# Reading a minibinder interface on a CYTH domain protein

The starting design is a 63-residue helical minibinder that rests its second and third helices against a CYTH domain-containing protein from a Poribacteria bacterium. All structures and binding effects described here are computed predictions, not laboratory measurements.

Target sequence: MATNLEFKAHYQSLESLYPRLAELKATHRETVHQTDTYFYVAQVKDAAILETCKPRLKLREISEARHRVTSQDETDEAWLIYYERPNQSESRYSQYQLSKVSDPSTLKALLTVALGIETIVQKQREVWMFKNTRIHLDTVTDLGEFIELETVFQGQTEAEAADEHQHVKRTLHLGTADPVAVSYSDLVMQKS

Starting design: MATPSERFEEIIAEYAEVAEGLSERRASDLRYYFDIARDAIANGDEDVIRSIFFVLDRFARSR

Backbone model:
């Protein structure tokens, strides 16, 4: 099980972050299209516990945005992801497990029958890196533009991770951003 | 294969044609990106060079 320190916010005009990313000396890693298919999760434990930290199960299908000039459905990489995250506006810890998927079409069909699809979220994600922090500039279909920070724990102390996370938030001026407490899947369902 | 300096000269020439149409804010951002590119090239910082060229390419395509 892995742990991230996460923050998400609406952000008007992601382009305006580039001077701050340059100041931070963050580096661009990739720009990808992601289709996240969220499945209903059977509740095995006390429902009161689940109210504060809703578990999520999603199949993430990833393709490179720069090399896609057609609407051809070609998946370069896929992951089955289970995670739990508090719905809160401030930075929060998330816990997750993931497994790489070799046949996402077959798995999607199986999980659709077994569990049912809750919602589908599509986005273009521009990934920037600063040390252990992934900085995501997201353009989410039907929802708009968002900034997301994920500080990954990889042997550093909790204090070191929190310090890095806050340094990134300050340098990107995210203290004035409009924070988002819920998942993209919740936002998509609210708009329908 | 173009060197980073050669590619930067091409980018400068491309932007010379459009610079006069930029708002003051965008012109200021462009100068800042050029400064970062120059420093990164001088220091041989390949990750920063690649990243700032990515920014400059997207800057050219936006309004």
């Amino acid at each position: 099980m892995a742990t991230n320190l996460e923050f998400k916010a609406h952000y008007q005009s992601l382009e305006s972050l580039y001077p701050r990313l340059a100041e931070l000396k963050a580096t661009h890693r990739e720009t990808v299209h992601q289709t996240d298919t969220y499945f209903y999760v059977a509740q095995v434990k006390d429902a009161a516990i689940l109210e504060t930290c809703k578990p999520r199960l999603k199949l993430r299908e990833i393709s490179e945005a720069r090399h896609r000039v057609t609407s051809q459905d070609e998946t370069d990489e896929a992951w089955l992801i289970y995670y739990e995250r508090p719905n809160q506006s401030e930075s929060r810890y998330s816990q997750y497990q993931l497994s790489k998927v070799s046949d996402p079409s077959t798995l999607k069909a199986l999980l659709t029958v077994a569990l049912g699809i809750e919602t589908i979220v599509q986005k273009q994600r521009e990934v920037w890196m600063f040390k252990n922090t992934r900085i995501h500039l997201d353009t989410v279909t039907d929802l708009g533009e968002f900034i997301e920070l994920e500080t990954v724990f990889q042997g550093q102390t909790e204090a070191e991770a929190a310090d890095e996370h806050q340094h990134v938030k300050r340098t990107l001026h995210l203290g004035t951003a409009d924070p988002v407490a819920v998942s993209y899947s919740d936002l998509v369902m609210q708009k329908s | 294969m173009a060197t980073p300096s050669e590619r930067f000269e091409e980018i400068i020439a491309e932007y010379a044609e459009v610079a006069e149409g930029l708002s003051e804010r965008r012109a200021s951002d462009l100068r800042y990106y050029f400064d970062i590119a120059r420093d990164a090239i001088a220091n041989g910082d390949e990750d920063v060079i690649r990243s700032i060229f990515f920014v400059l390419d997207r800057f050219a395509r936006s309004r």

The binder's second helix follows a target helix: Arg26 forms a salt bridge with target Glu15, while Tyr32, Tyr33 and Ile36 cover target Tyr18, Pro19 and Ala22. Its third helix lies across the neighbouring strands, where Asp47, Ser51, Phe54, Val55 and Arg58 meet target Thr27, His28, Glu126 and Trp128, as well as Tyr18.

Each mutant is compared with the parent sequence, meaning the best design up to that point.

## Serine 62 to alanine

Binder Ser62, near the end of the third helix, hydrogen-bonds to target Glu15. As I read the prediction, replacing it with alanine is a non-event for binding, and the parent sequence stays.

Alanine has no hydroxyl and only grazes Glu15. The bond probably contributes little, as is common where water competes for polar groups at a helix end.

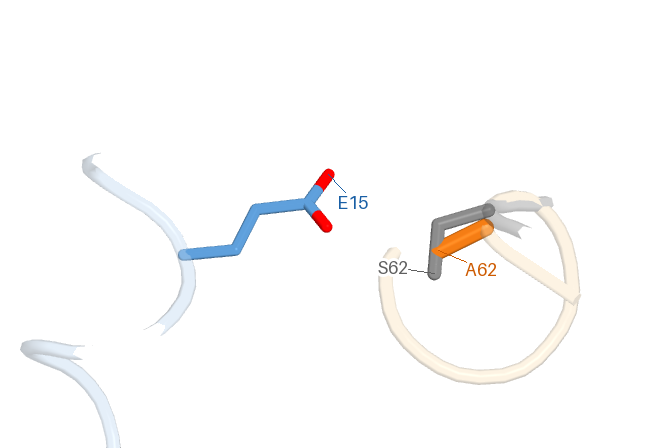
Serine 62 to alanine beside target Glu15, with the old side chain gray, the new one orange and target residues blue. Throughout, dashed lines are the polar contacts of just the one model drawn; the text goes by what most predictions agree on, which may be fewer bonds.

## Aspartate 47 to asparagine

Binder Asp47, in the third helix, rests against target Thr27. Carrying asparagine here, the binder is predicted to bind worse than the parent sequence, so aspartate stays.

The mutant has no reliable modelled placement on the target. Asparagine keeps the size but removes the charge, which suggests that the charge matters, although the Thr27 contact does not explain why.

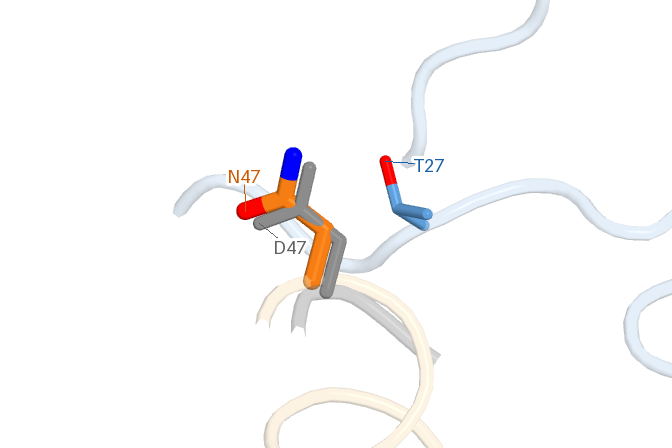
Aspartate 47 to asparagine beside target Thr27.

## Isoleucine 36 to valine

Binder Ile36, in the second helix, packs against target Ala22. Valine here is flagged as probably tighter than the parent sequence in the prediction, and it is carried forward.

Valine is one carbon smaller and only brushes Ala22. Less bulk may let the helices settle together more comfortably, but no new contact accounts for the gain.

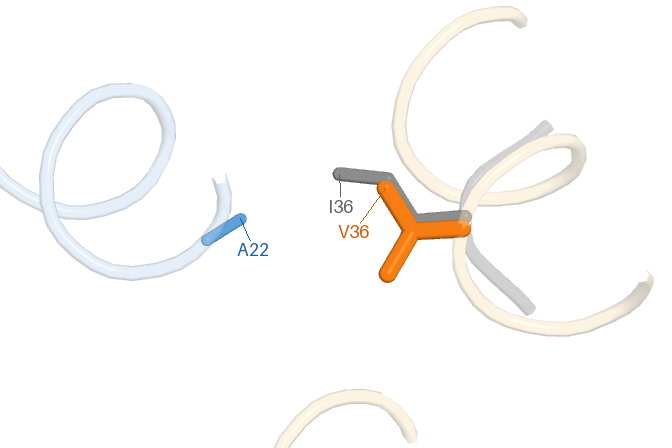
Isoleucine 36 to valine beside target Ala22.

## Arginine 58 to glutamate

Binder Arg58, in the third helix, lies against target Tyr18, hydrogen-bonds to it and forms a salt bridge with target Glu126. The way I see it, glutamate here is a predicted loss for binding, so arginine stays.

Glu58 still touches Tyr18, and binder Phe54 now does too, but both polar bonds vanish. The likely cost is losing them while placing one negative charge near another.

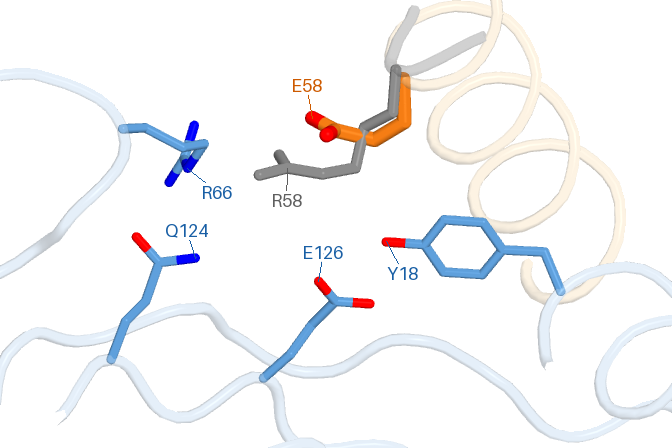
Arginine 58 to glutamate with target Tyr18, Arg66, Gln124 and Glu126.

## Tyrosine 33 to phenylalanine

Binder Tyr33, in the second helix, packs against target Tyr18 and Pro19. With phenylalanine, the binder is expected to bind better than the parent sequence, and the replacement is kept.

The ring now covers Pro19 and Ala22. Binder Tyr32 gains hydrogen bonds to target Arg20 and Glu23 and leans on Arg20, while Ser62 loses its bond to Glu15. This largely nonpolar patch plausibly prefers a ring with no hydroxyl to bury.

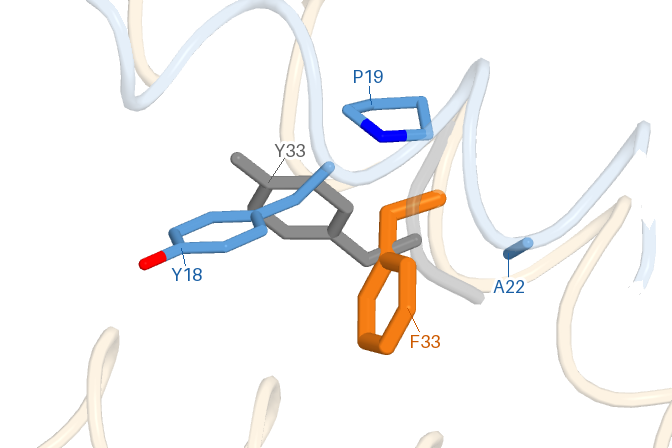
Tyrosine 33 to phenylalanine with target Tyr18, Pro19 and Ala22, the parent overlaid on the mutant's pose.

## Aspartate 29 to tryptophan, aspartate 45 to glutamate and phenylalanine 53 to glutamine

Binder Asp29, in the second helix, hardly reaches target Ser16 and Pro19. Asp45, in a loop, and Phe53, in the third helix, have no lasting target contact. The prediction flags this mutant as probably tighter than the parent sequence, and all three replacements go forward.

Trp29 spreads over target Glu15, Ser16 and Pro19. Glu45 lies against target Lys25 and forms a salt bridge with it, while Gln53 stays out of contact. Binder Phe33 regains Tyr18, and Tyr32 trades its Arg20 contacts and its bond to Glu23 for packing on Glu23. The broad ring and the longer acid could both help, but this mutant cannot apportion the credit.

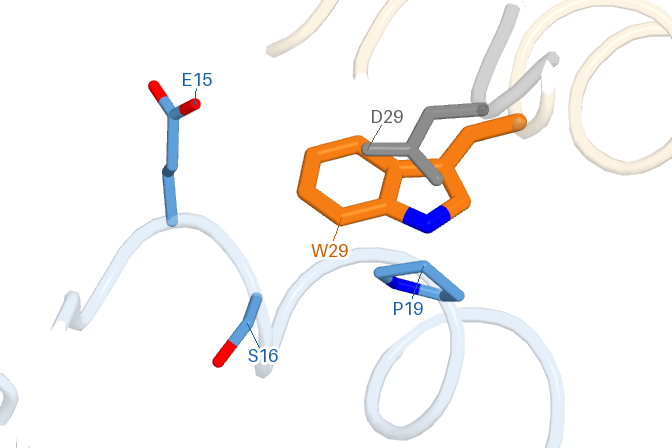
Aspartate 29 to tryptophan with target Glu15, Ser16 and Pro19, the parent overlaid on the mutant's pose.

## Arginine 26 to lysine

Binder Arg26, in the second helix, pairs with target Glu15. To my eye, the modelled effect of lysine is a loss for binding, and arginine is retained.

Lysine makes the same salt bridge, so the contacts do not explain the difference. Arginine's flat guanidinium group may simply hold a carboxylate better than a single amine does.

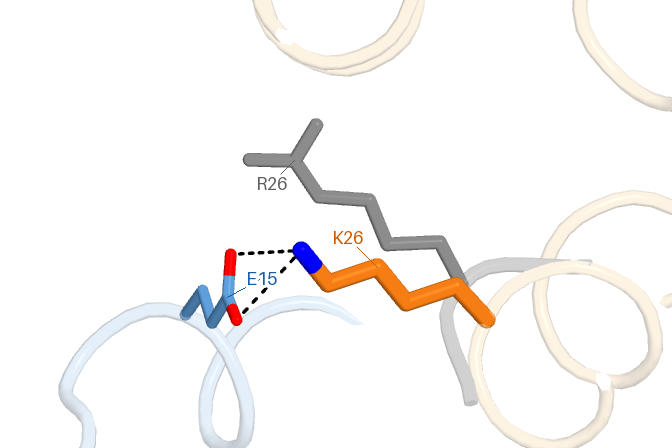
Arginine 26 to lysine beside target Glu15.

## Phenylalanine 54 to valine

Binder Phe54, in the third helix, covers target His28, Glu126 and Trp128. Carrying valine, the binder is predicted to bind far worse than the parent sequence, so phenylalanine stays.

Valine reaches only His28. Binder Trp29 loses Pro19, and the salt bridges from binder Asp39 and Glu45 to target Lys25 break. New contacts with target Glu23 and Glu145 do not compensate. The ring appears to anchor the binder on the strands, so that shrinking it disturbs distant contacts too.

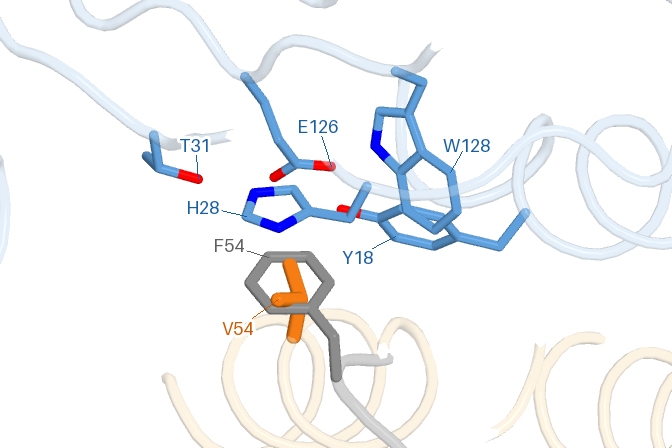
Phenylalanine 54 to valine with target Tyr18, His28, Thr31, Glu126 and Trp128.

## Arginine 26 to valine, valine 48 to asparagine and arginine 50 to lysine

Binder Arg26 pairs with target Glu15. In the third helix, Val48 packs against target Lys25 and Arg50 has no stable target contact. This mutant is flagged as probably far looser than the parent sequence in the prediction, and it is set aside.

No dependable bound arrangement emerges. Valine cannot form the salt bridge, and asparagine makes a nonpolar contact polar. Either could hurt, but no single replacement can be blamed.

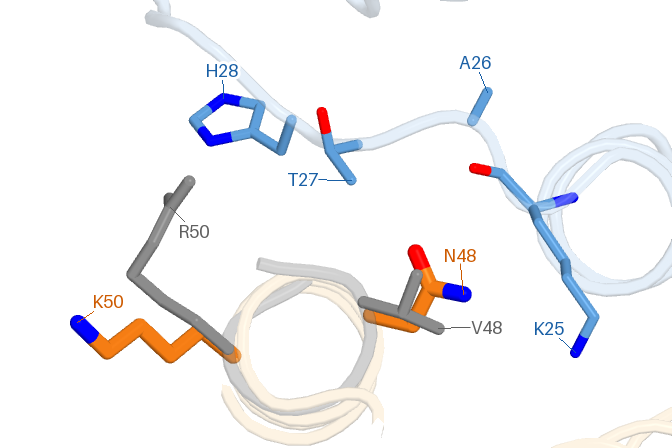
Valine 48 to asparagine and arginine 50 to lysine with target Lys25, Ala26, Thr27 and His28.

## Aspartate 39 to leucine

Binder Asp39, in the second helix, forms a salt bridge with target Lys25. As I see it, leucine is a predicted loss for binding, and aspartate remains.

Leucine finds no lasting partner. Along the helix, Trp29, Tyr32 and Phe33 lose target Ser16, Glu23 and Ala22 respectively, although Trp29 bonds to the Glu15 backbone and Val36 meets Glu23. The charge pair probably helps hold this helix in position.

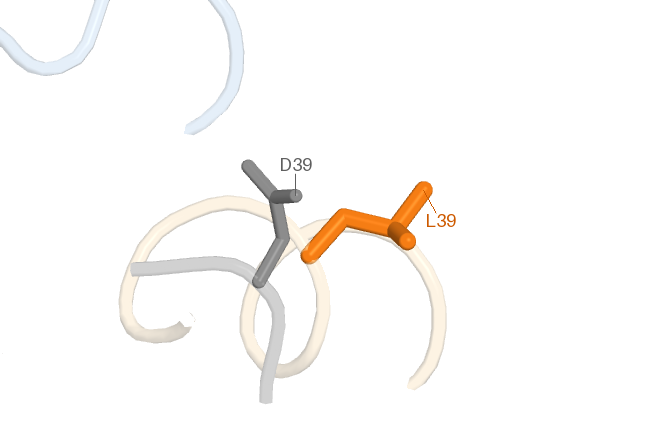
Aspartate 39 to leucine, the parent overlaid on the mutant's pose, with no target residue near enough to draw.

## Phenylalanine 33 to isoleucine

Binder Phe33 spans target Tyr18, Pro19 and Ala22. With isoleucine, the binder is expected to bind worse than the parent sequence, so the ring stays.

Isoleucine keeps Tyr18 and Pro19 but misses Ala22. Taken with the tyrosine result, this suggests that the patch wants both the breadth of a ring and a fully nonpolar surface.

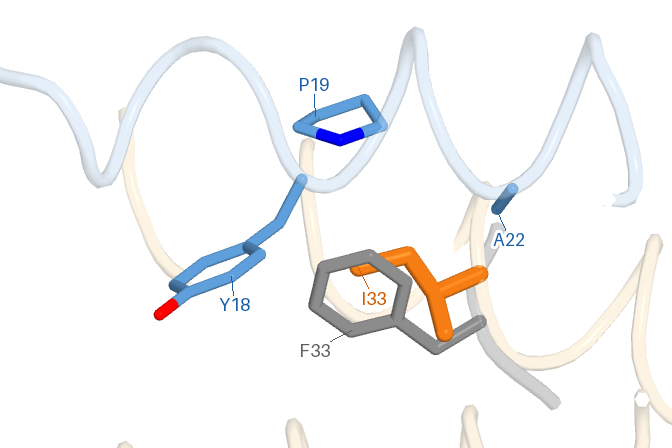
Phenylalanine 33 to isoleucine with target Tyr18, Pro19 and Ala22.

## Valine 48 to isoleucine

Binder Val48 sits against target Lys25. The prediction flags isoleucine as probably much looser than the parent sequence, and valine is kept.

Ile48 leaves Lys25 and only skims target Thr27. Binder Asp39 loses its salt bridge, and Ser51 loses Thr27. The space seems too tight for even one extra carbon.

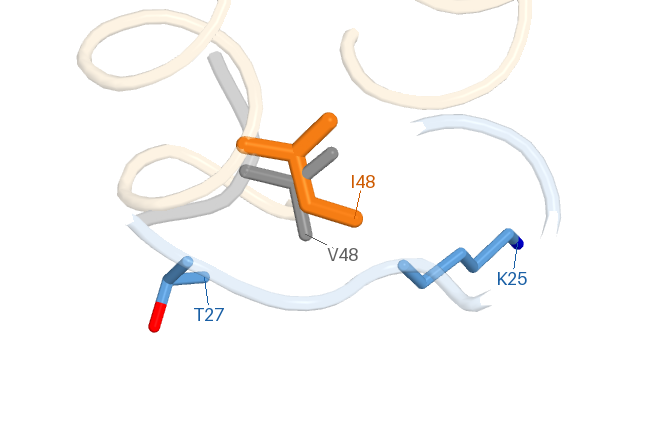
Valine 48 to isoleucine with target Lys25 and Thr27.

## Glutamate 45 to aspartate

From its loop, binder Glu45 packs against target Lys25 and pairs with its charge. The way I see it, aspartate is a large predicted loss for binding, so glutamate stays.

Asp45 makes no steady contact, binder Asp39 and Val48 also release Lys25, and Phe33 leaves Pro19. Phe33 instead meets target Trp128 and Arg58 pairs with Glu15, suggesting a shifted binder. With the charge unchanged, reach is the likely issue. This reversal isolates Glu45 as a valuable part of the earlier triple replacement.

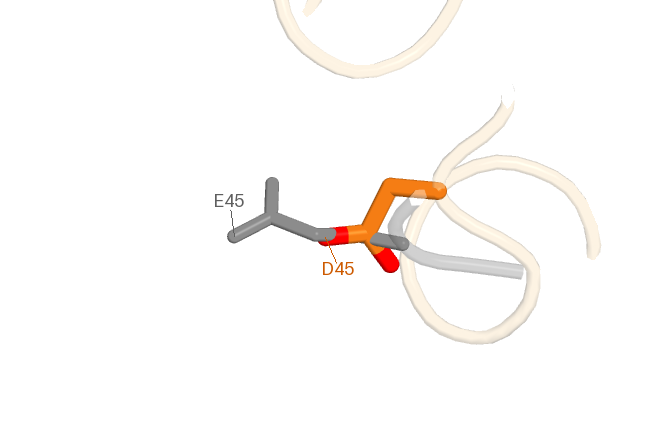
Glutamate 45 to aspartate, the parent overlaid on the mutant's pose, with no target residue near enough to draw.

## Phenylalanine 33 to alanine, glutamate 45 to arginine and aspartate 47 to phenylalanine

Binder Phe33 covers target Tyr18, Pro19 and Ala22, Glu45 pairs with Lys25, and Asp47 touches Thr27. Carrying all three replacements, the binder is predicted to bind far worse than the parent sequence, which stands.

The mutant cannot be placed on the target with confidence. It loses a ring, puts a positive charge where an acid met Lys25, and swaps another acid for a bulky group. Each position is sensitive alone, but their shares here are unknown.

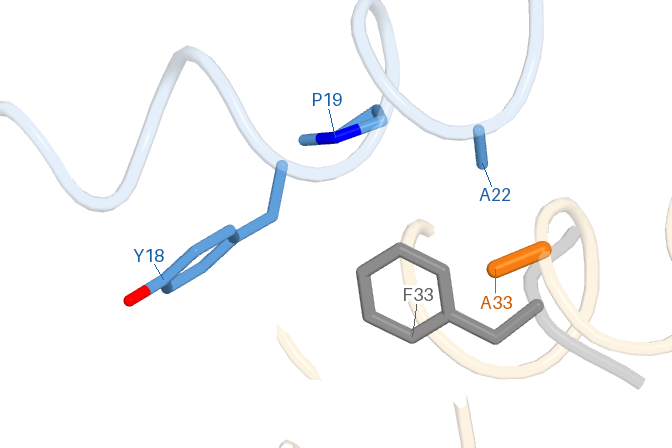
Phenylalanine 33 to alanine with target Tyr18, Pro19 and Ala22, the mutant overlaid on the parent's pose.

## Tyrosine 32 to isoleucine

Binder Tyr32, in the second helix, lies against target Pro19 and Glu23. Isoleucine is flagged as probably tighter than the parent sequence in the prediction, and it is adopted.

Ile32 keeps Pro19 and gives up Glu23, while binder Ile52 gains target Ala22. A more compact side chain may let the binder sit closer to the target helix.

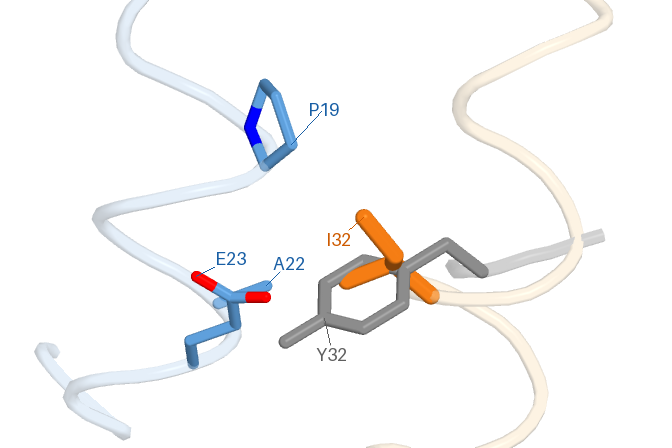
Tyrosine 32 to isoleucine with target Pro19, Ala22 and Glu23.

## What this target wants from a binder

The best design carries Trp29, Ile32, Phe33, Val36, Glu45 and Gln53. It is predicted to bind far better than the starting design, with a confidently modelled interface.

Final design: MATPSERFEEIIAEYAEVAEGLSERRASWLRIFFDVARDAIANGEEDVIRSIQFVLDRFARSR

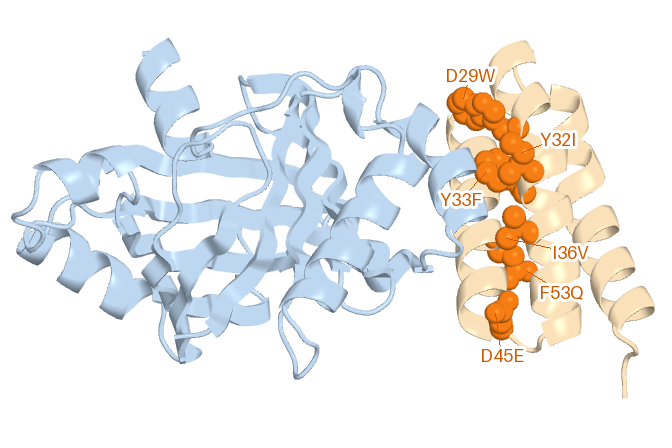
The final complex, with the target pale blue, the binder pale orange and side chains that differ from the start as orange spheres.

The predictions favor a fitted nonpolar surface over target Tyr18, Pro19 and Ala22: phenylalanine at binder position 33, with compact isoleucine at 32 and valine at 36. Trp29 extends that surface, though it is never tested alone. On the strands, they favor the ring of Phe54 against target His28, Glu126 and Trp128. Binder Ser51, Ile52, Val55 and Phe59 also make contact but are untested.

Around this core, they favor arginine at 26 for target Glu15, arginine at 58 for Tyr18 and Glu126, and aspartate at 47 beside Thr27. Target Lys25 is best served by Asp39, Val48 and the longer acid Glu45 together. The hydroxyl at position 62 appears dispensable.

The predictions argue against shrinking the rings at 33 and 54, enlarging Val48, shortening Glu45, or removing or reversing the interface charges. Even conservative replacements can cost predicted binding when they alter reach or shape.